The starting design was an antibody Fv directed at an Ada DNA repair metal-binding domain-containing protein from an unclassified Pelagibacterium. The target sequence may be just one domain of that protein.

Target: MAEIIDVDHLYASVAARDRAYLGQAYVGVRSTGIFCTMGCPSRTPLKKNCRFFETVEDCVAAGFRACKRCRPEQ

Starting design: VH: EVQLVESGGVVVQPGGSLRLSCAASGFTFSKYNMSWVRQAPGKGLEWVSLIRNEDNDKYYADSVKGRFTISRDNSKNSLYLQMSSLRAEDTALYYCASVKYLYNGGTITIEEVWGKGTTVTVSS VL: DIQMTQSPSSLSASVGDRVTITCQASQVIDDYLNWYQQKPGKAPKLLIYDASTLQTGVPSRFSGSGSGTDFTFTISSLQPEDIATYYCQQSYNMRFTFGPGTKVDIK

In silico complex, binder last:
Amino acid sequence: MAEIIDVDHLYASVAARDRAYLGQAYVGVRSTGIFCTMGCPSRTPLKKNCRFFETVEDCVAAGFRACKRCRPEQ
Amino acid sequence: EVQLVESGGVVVQPGGSLRLSCAASGFTFSKYNMSWVRQAPGKGLEWVSLIRNEDNDKYYADSVKGRFTISRDNSKNSLYLQMSSLRAEDTALYYCASVKYLYNGGTITIEEVWGKGTTVTVSS
Amino acid sequence: DIQMTQSPSSLSASVGDRVTITCQASQVIDDYLNWYQQKPGKAPKLLIYDASTLQTGVPSRFSGSGSGTDFTFTISSLQPEDIATYYCQQSYNMRFTFGPGTKVDIK
């Protein structure tokens, strides 16, 4: 699966905790190695540290671990 | 059989340079995060560096930052550690380790593999 | 860097004893904490990840608990093969800092 989603729109959704992409996109945070749902209540990461994925499987294949606050794998 | 084999550890002078290698076999190397962990004689474990599987982002312990460079070559199933400006405190057994996360319907599990290590001695 | 401490630095116990090791992080790390076992002359072995999840193939006498900054590792009934040094390791970020280790011996 390729990354096909507009990064600028996705980052704005992370920062706003916008529910528009729940279940459709996930954010991997390079600095921690953790991936989250787009609505995660955790501190907003820096844009340069974000990677976006369509599925949990893609996040895990890219070497990210699930956030314990938002539980994106559940 | 899944295996990691380190090589390149020797005795070197302070200020010297050395490249360690880690050869992987029995698994799809490109899907694993790879790390170096060292252990000085009679001491505890110290994480040294990590390189991610897809984007090759690199992370270093403060004690080695600016002196060591981690790299990988997926076509050769190999991980490398280029060490420069070596100091006596870099004397250690250097382990290569790999981590893969597996997703199975709401559960994430870990596969982890370690080598046997290669010894670096920094001595006058 | 996130600093990790462990207590005690060493202990001796009898076969069948309950062994408890504690680990503290210098900042909140939620439950991103691993426990490793290292026997003399061997590579480390992951026993517990995410504070309390047993790695596949690890005996149920090993357990972990805690979150935030304070973590506990327990061997419910010490066996002779459990002679090793045990390390906690934070996995909160990509800089996987280890604790100093706890040596466990049999009396």

Numbering runs sequentially along each chain and follows no antibody scheme. All structures were predicted, and every effect came from comparing modelled interfaces, with nothing measured.

Heavy-chain CDR-H2 lay across the end of a target helix at A61 and A62, with acidic side chains reaching target R30 and R51. CDR-H3 covered a largely hydrophobic patch around target F35, V56, V60 and A66. The light chain met the target loop carrying R65, K68 and R69, as well as the stretch from T32 to I34.

## Light-chain S91L

Light-chain S91, in CDR-L3, hydrogen-bonded to target R65 through its backbone. The mutant with leucine here was predicted to bind more tightly than the start and became the current lead.

The backbone bond persisted and no new contact appeared. Leucine may have filled space beside the arginine better, but the contacts did not explain the gain.

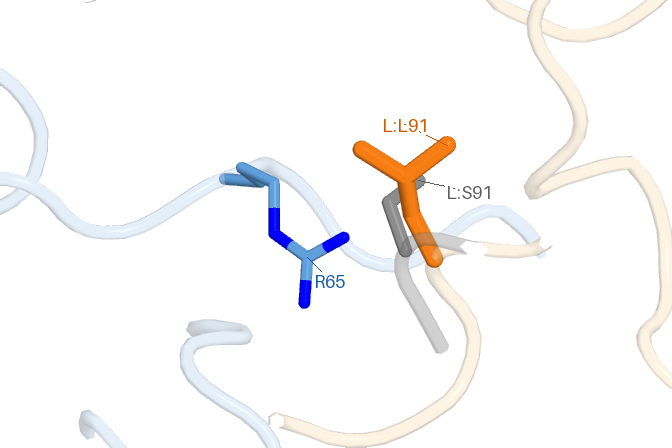
Light-chain S91L beside target R65, with the old side chain in gray, the new one in orange and target residues in blue. In every panel, a dashed line is a polar contact in that particular model; the text goes by what most predictions agree on, which may be fewer bonds.

## Heavy-chain Y101V

Heavy-chain Y101, in CDR-H3, rested against target G63 and R65. Substituting valine was expected to hurt badly, and the current lead stayed.

The mutant could not be placed on the target with confidence. A short, branched side chain probably could not replace the broad surface that a ring offers to glycine and arginine.

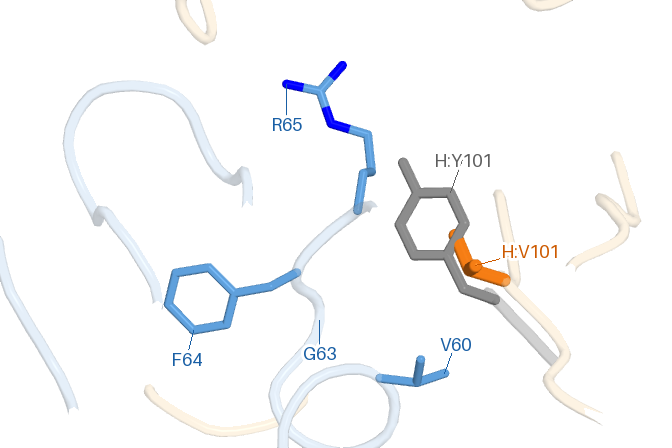
Heavy-chain Y101V with target V60, G63, F64 and R65.

## Heavy-chain D57E + light-chain M94N

Heavy-chain D57, in CDR-H2, formed a salt bridge with target R30, while light-chain M94, in CDR-L3, lay against target T32 and G33. The double mutant underperformed the current lead in silico and was dropped.

Heavy-chain E57 still touched R30 but lost the salt bridge. Light-chain N94 left its patch to hydrogen-bond with the R30 backbone, while heavy-chain R52 switched from that backbone to those of target A62 and G63. The lost charge pair or the lost methionine packing could each have been responsible.

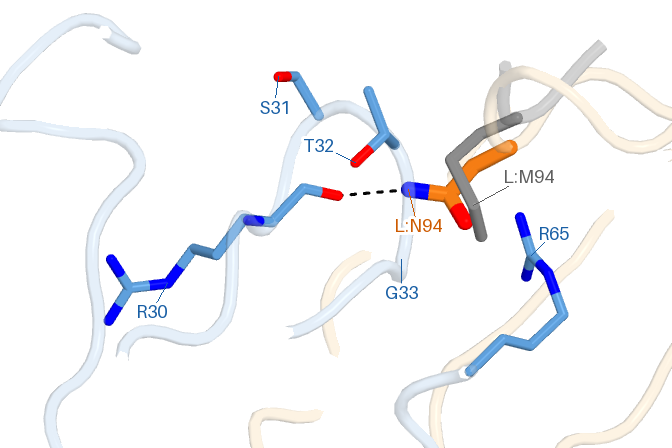
Light-chain M94N with target R30, S31, T32, G33 and R65.

## Heavy-chain Y103W

Heavy-chain Y103, in CDR-H3, leaned on target V56, E57, V60 and E73 and hydrogen-bonded to the E73 backbone. With tryptophan, predicted binding was about the same, so the current lead kept its tyrosine.

Tryptophan reproduced all of these contacts. The site seemed to accept either large ring bearing a hydrogen-bond donor, with no reward for extra bulk.

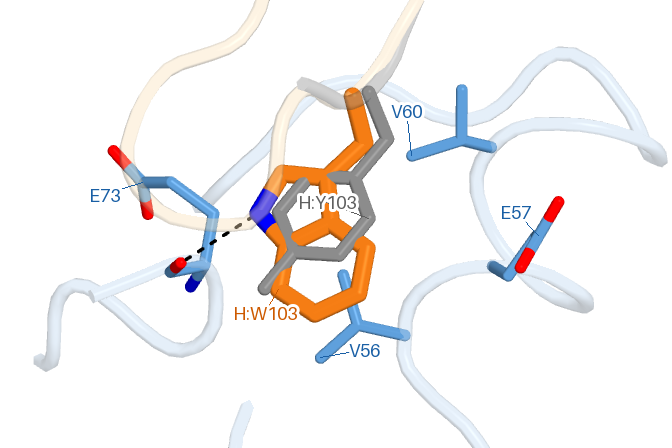
Heavy-chain Y103W with target V56, E57, V60 and E73.

## Heavy-chain Y101H

Histidine replaced the heavy-chain tyrosine that covered target G63 and R65. This mutant was expected to be a weaker binder than the current lead and was set aside.

Heavy-chain H101 kept R65 but lost G63, which heavy-chain R52 now touched. Tyrosine ranked above histidine, and histidine above valine, suggesting that a flat ring mattered and that the larger ring spanned the site better.

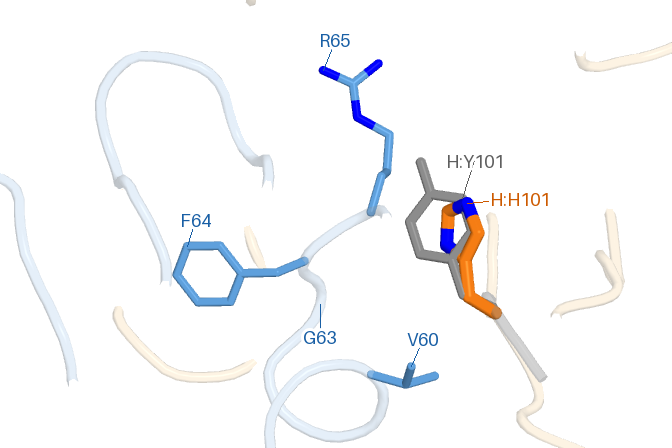
Heavy-chain Y101H with target V60, G63, F64 and R65.

## Heavy-chain K31N + E54S

Heavy-chain K31, in CDR-H1, had no lasting contact with the target. Heavy-chain E54, in CDR-H2, touched only target A62 in the current lead, without the salt bridge to target R51 seen at the start. The pair outperformed the current lead in silico, and both substitutions were carried forward.

Heavy-chain S54 stayed against A62 and added hydrogen bonds to its backbone and to R51. Heavy-chain R52 also settled against target G63, while heavy-chain N31 made no steady contact. A small hydroxyl fitting the helix end was the likelier explanation, though neither substitution was tested alone.

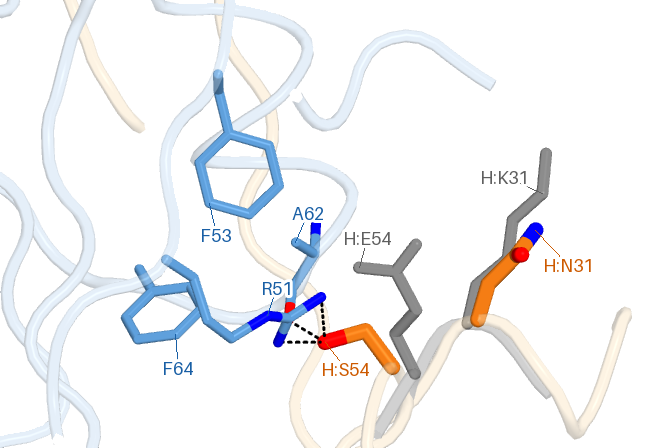
Heavy-chain E54S and K31N with target R51, F53, A62 and F64.

## Heavy-chain S54D

Heavy-chain S54, which bonded to target R51 and the A62 backbone, was changed to aspartate. The mutant was predicted to bind more weakly, and serine was retained.

Aspartate made a salt bridge with R51 and still touched A62, but lost the bond to its backbone. Heavy-chain Y59 gained contact with target R30, while heavy-chain R52 and N53 lost their hold on target G63. Unlike serine, aspartate cannot donate a side-chain hydrogen bond, and the charge pair apparently did not make up for the poorer fit.

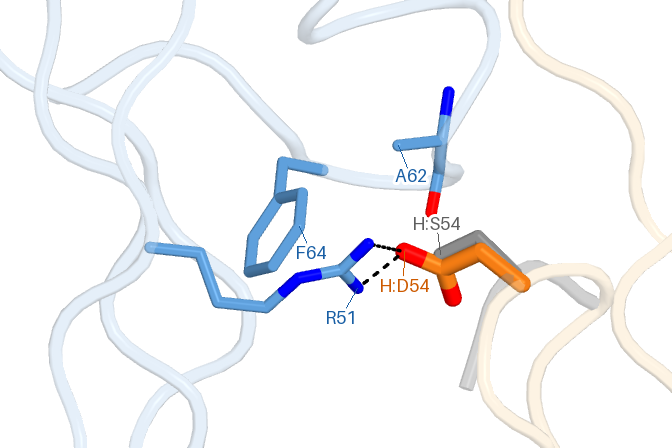
Heavy-chain S54D with target R51, A62 and F64.

## Heavy-chain S54N

The same heavy-chain serine, between target R51 and A62, was replaced by asparagine. This was expected to give a much weaker binder than the current lead, and it was discarded.

Asparagine hydrogen-bonded to R51 and touched target M1 and A62. The A62 backbone bond was again missing, and heavy-chain R52 left target G63. Of the residues tried here, only serine made that bond, perhaps because it was small enough. Asparagine may have fared worse than the acidic residues because it also lacked attraction to R51.

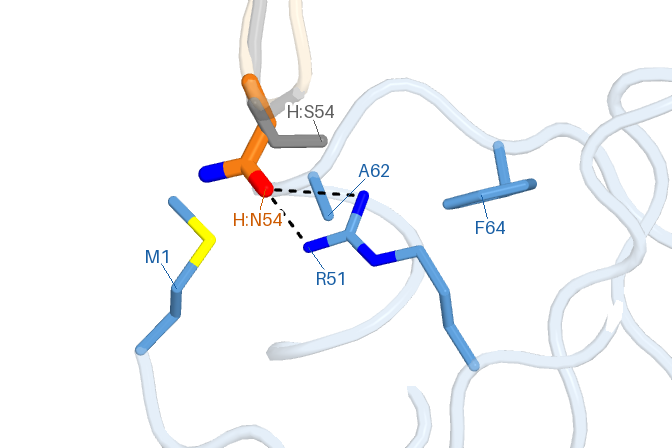
Heavy-chain S54N with target M1, R51, A62 and F64.

## Heavy-chain N53L + light-chain D30W

Heavy-chain N53, in CDR-H2, hydrogen-bonded to the backbone of target A61 and G63. Light-chain D30, in CDR-L1, formed a salt bridge with target R69. Together the substitutions were expected to hurt, and neither was kept.

Heavy-chain L53 lay against target A62 and G63, and light-chain W30 against R69, so packing replaced polar bonds at both sites. Heavy-chain R52 also lost contact with G63, and heavy-chain D55 its packing against target R51. This mutant alone could not apportion the loss.

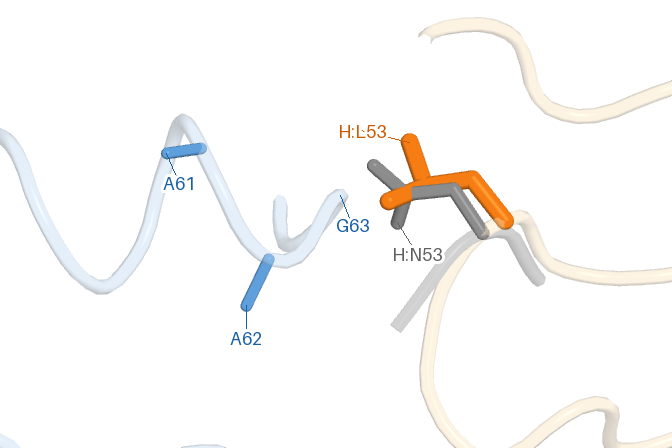
Heavy-chain N53L with target A61, A62 and G63.

## Heavy-chain N53L

Here leucine alone replaced the heavy-chain asparagine bonded to target A61 and G63. The mutant underperformed the current lead in silico by a wide margin and was rejected.

Leucine touched target A62 and G63, with the same losses at heavy-chain R52 and D55. Backbone groups at a helix end need polar partners, which leucine probably covered without satisfying. Since the preceding pair had suffered less, light-chain D30W appeared to soften the damage, although it was never tried by itself.

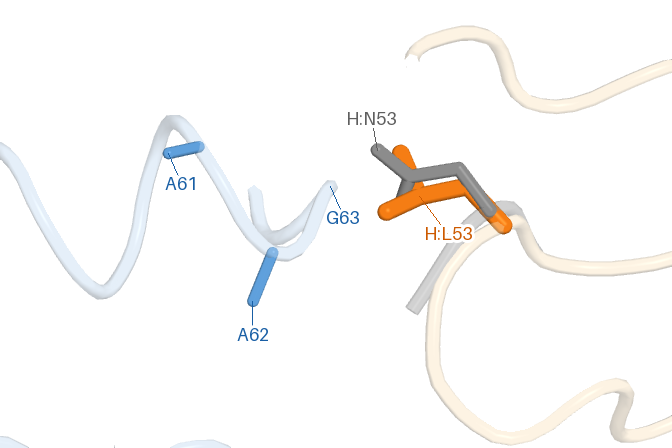
Heavy-chain N53L as a single substitution, with target A61, A62 and G63.

## Heavy-chain I108P

Heavy-chain I108, in CDR-H3, nestled among target F35, V60, A66 and E73. With proline there, the mutant was predicted to bind far more weakly, leaving the current lead in place.

No reliable bound arrangement emerged. Proline has less reach than isoleucine and constrains the backbone, so it may have emptied the hydrophobic patch, bent the loop, or both.

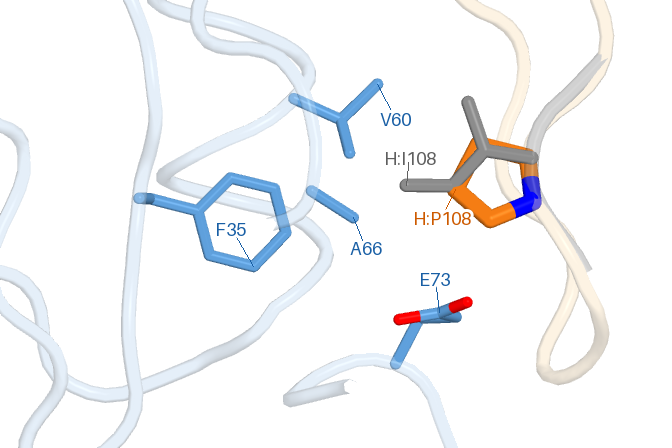
Heavy-chain I108P with target F35, V60, A66 and E73.

## Heavy-chain N53L + light-chain L91G

Heavy-chain N53 bonded to the backbone of target A61 and G63, and the backbone of light-chain L91 bonded to target R65. This combination was expected to be a much weaker binder than the current lead and was not adopted.

Light-chain G91 kept the backbone bond, while heavy-chain L53 touched only target A62. Heavy-chain N33 and R52 lost G63, and heavy-chain D55 no longer lay against target R51. Heavy-chain N53L had caused a large drop by itself, so the glycine's share was unclear.

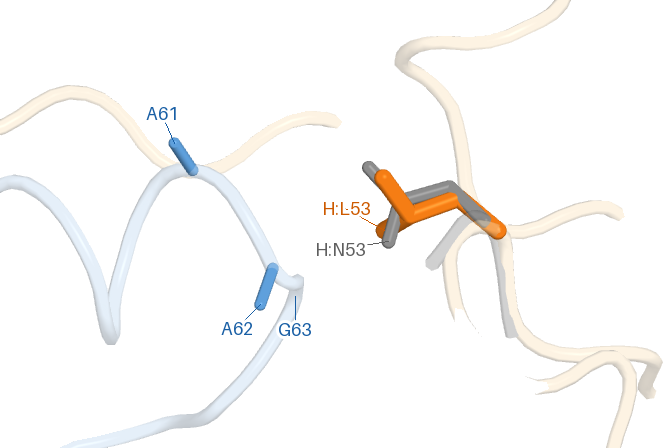
Heavy-chain N53L from the double mutant, with target A61, A62 and G63.

## Heavy-chain R52A + light-chain M94Q

Heavy-chain R52, in CDR-H2, lay against target G63 and F64, close to the like charge of target R51. Light-chain M94 touched target T32. The mutant underperformed in silico, and the current lead stood.

Heavy-chain A52 made no steady contact, whereas light-chain Q94 still reached T32. Heavy-chain N53 lost its bond to G63, although heavy-chain S54 gained a backbone-to-backbone bond with target A62 and heavy-chain D55 touched target R30. The arginine's packing may have been worth more than any repulsion cost, but the glutamine could also have contributed.

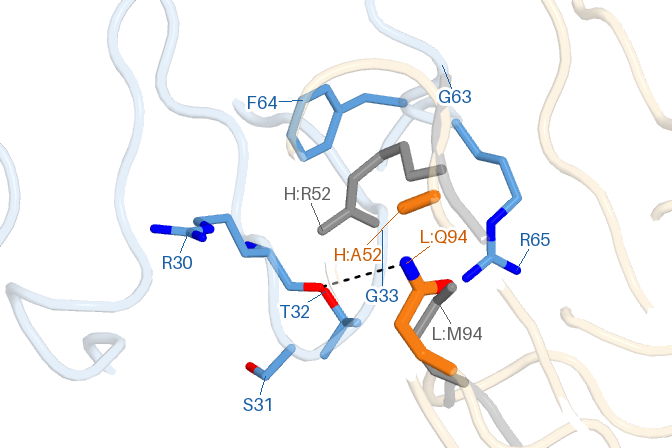
Light-chain M94Q and heavy-chain R52A with target R30, S31, T32, G33, G63, F64 and R65.

## Light-chain I29D

Light-chain I29, in CDR-L1, had no persistent contact with the target. Aspartate here was expected to help, and this mutant became the current lead.

The aspartate made no steady contact either, but nearby residues changed. Light-chain Y32 gained packing against target R65 and a hydrogen bond to the target A66 backbone. Light-chain L91 traded its backbone bond to R65 for packing against it. The effect was probably indirect, through a reshaped loop or added negative charge facing a basic stretch of the target.

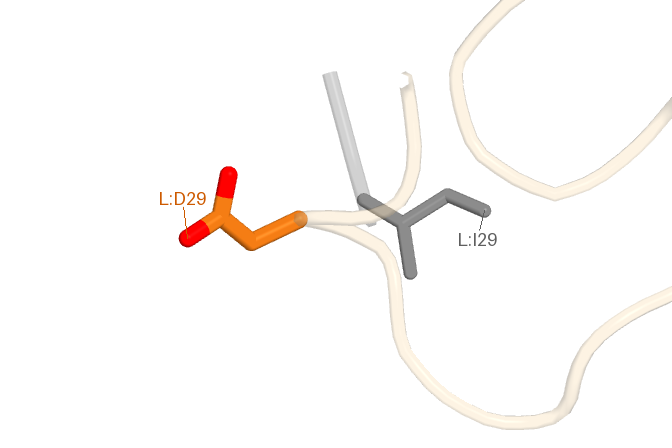
Light-chain I29D, with no target residue close enough to be drawn.

## Heavy-chain N53F + light-chain L91G

In the current lead, heavy-chain N53 bonded to the target A61 backbone and light-chain L91 lay against target R65. The double mutant was predicted to bind more weakly and was not carried forward.

Heavy-chain F53 spread over target A61, A62 and G63 without a hydrogen bond, and light-chain G91 only grazed R65. The result fitted a need for a polar residue at the helix end, though removing the leucine could also have been costly.

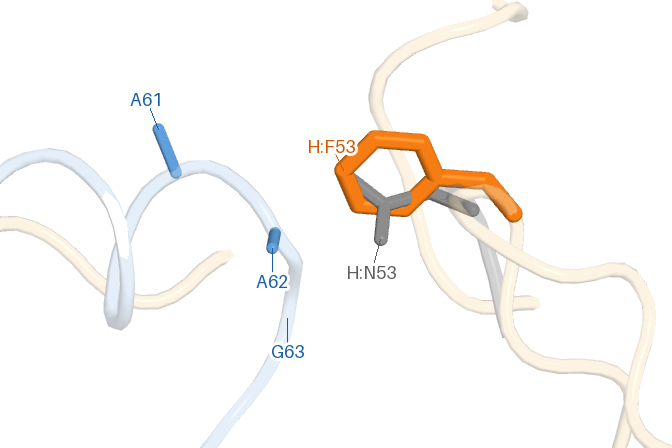
Heavy-chain N53F with target A61, A62 and G63.

## Heavy-chain N33Q + light-chain M94T

Heavy-chain N33, in CDR-H1, hydrogen-bonded to the target G63 backbone, and light-chain M94 covered target T32 and G33. These substitutions were expected to hurt severely, and the current lead was unchanged.

Heavy-chain Q33 hardly met G63, light-chain T94 reached only T32, and heavy-chain Y101 lost contact with target F64. Glutamine may have been too long for the bond and threonine too short for the patch, but their effects could not be separated.

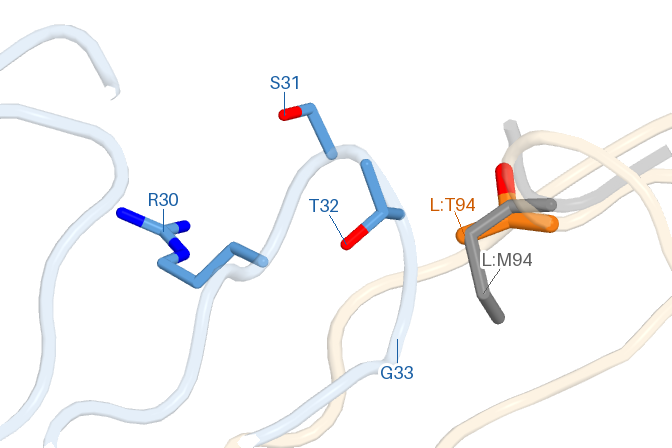
Light-chain M94T with target R30, S31, T32 and G33.

## The best design and what the target wants

The best design combined heavy-chain K31N + E54S with light-chain I29D + S91L. It was predicted to bind far more tightly than the start, with a confidently modelled interface.

Final design: VH: EVQLVESGGVVVQPGGSLRLSCAASGFTFSNYNMSWVRQAPGKGLEWVSLIRNSDNDKYYADSVKGRFTISRDNSKNSLYLQMSSLRAEDTALYYCASVKYLYNGGTITIEEVWGKGTTVTVSS VL: DIQMTQSPSSLSASVGDRVTITCQASQVDDDYLNWYQQKPGKAPKLLIYDASTLQTGVPSRFSGSGSGTDFTFTISSLQPEDIATYYCQQLYNMRFTFGPGTKVDIK

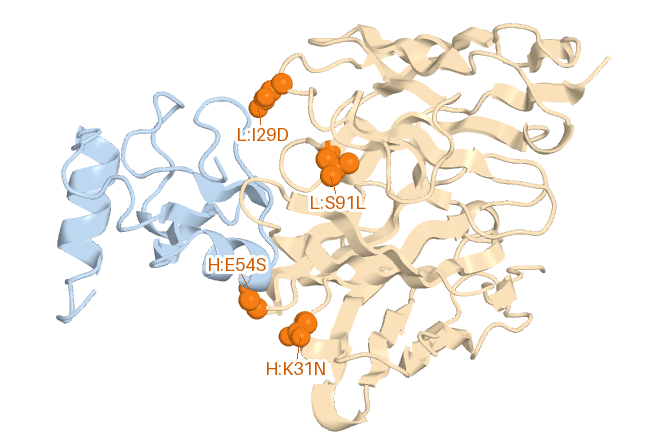
The whole final complex, with the target in pale blue, the binder in pale orange and side chains that differ from the start as orange spheres.

The predictions favored short polar side chains along the target backbone from A61 to G63: serine at heavy-chain 54 and asparagine at heavy-chain 53 and, less certainly, 33. Beside them, they favored tyrosine at heavy-chain 101 over target G63 to R65, a large aromatic at heavy-chain 103 against the helix, and isoleucine at heavy-chain 108 in the patch around target F35 and V60.

On the light chain, they favored L91 against target R65 and D29 just outside the interface, with Y32 lying along the target's basic loop. Heavy-chain R52 and D57 and light-chain M94 appeared worth keeping, though they were changed only in pairs.

The predictions argued against hydrophobic residues at heavy-chain 53, smaller ones at 101, proline at 108, and the larger polar or acidic residues tried at 54, where a salt bridge to target R51 did not compensate for losing the bond to the A62 backbone.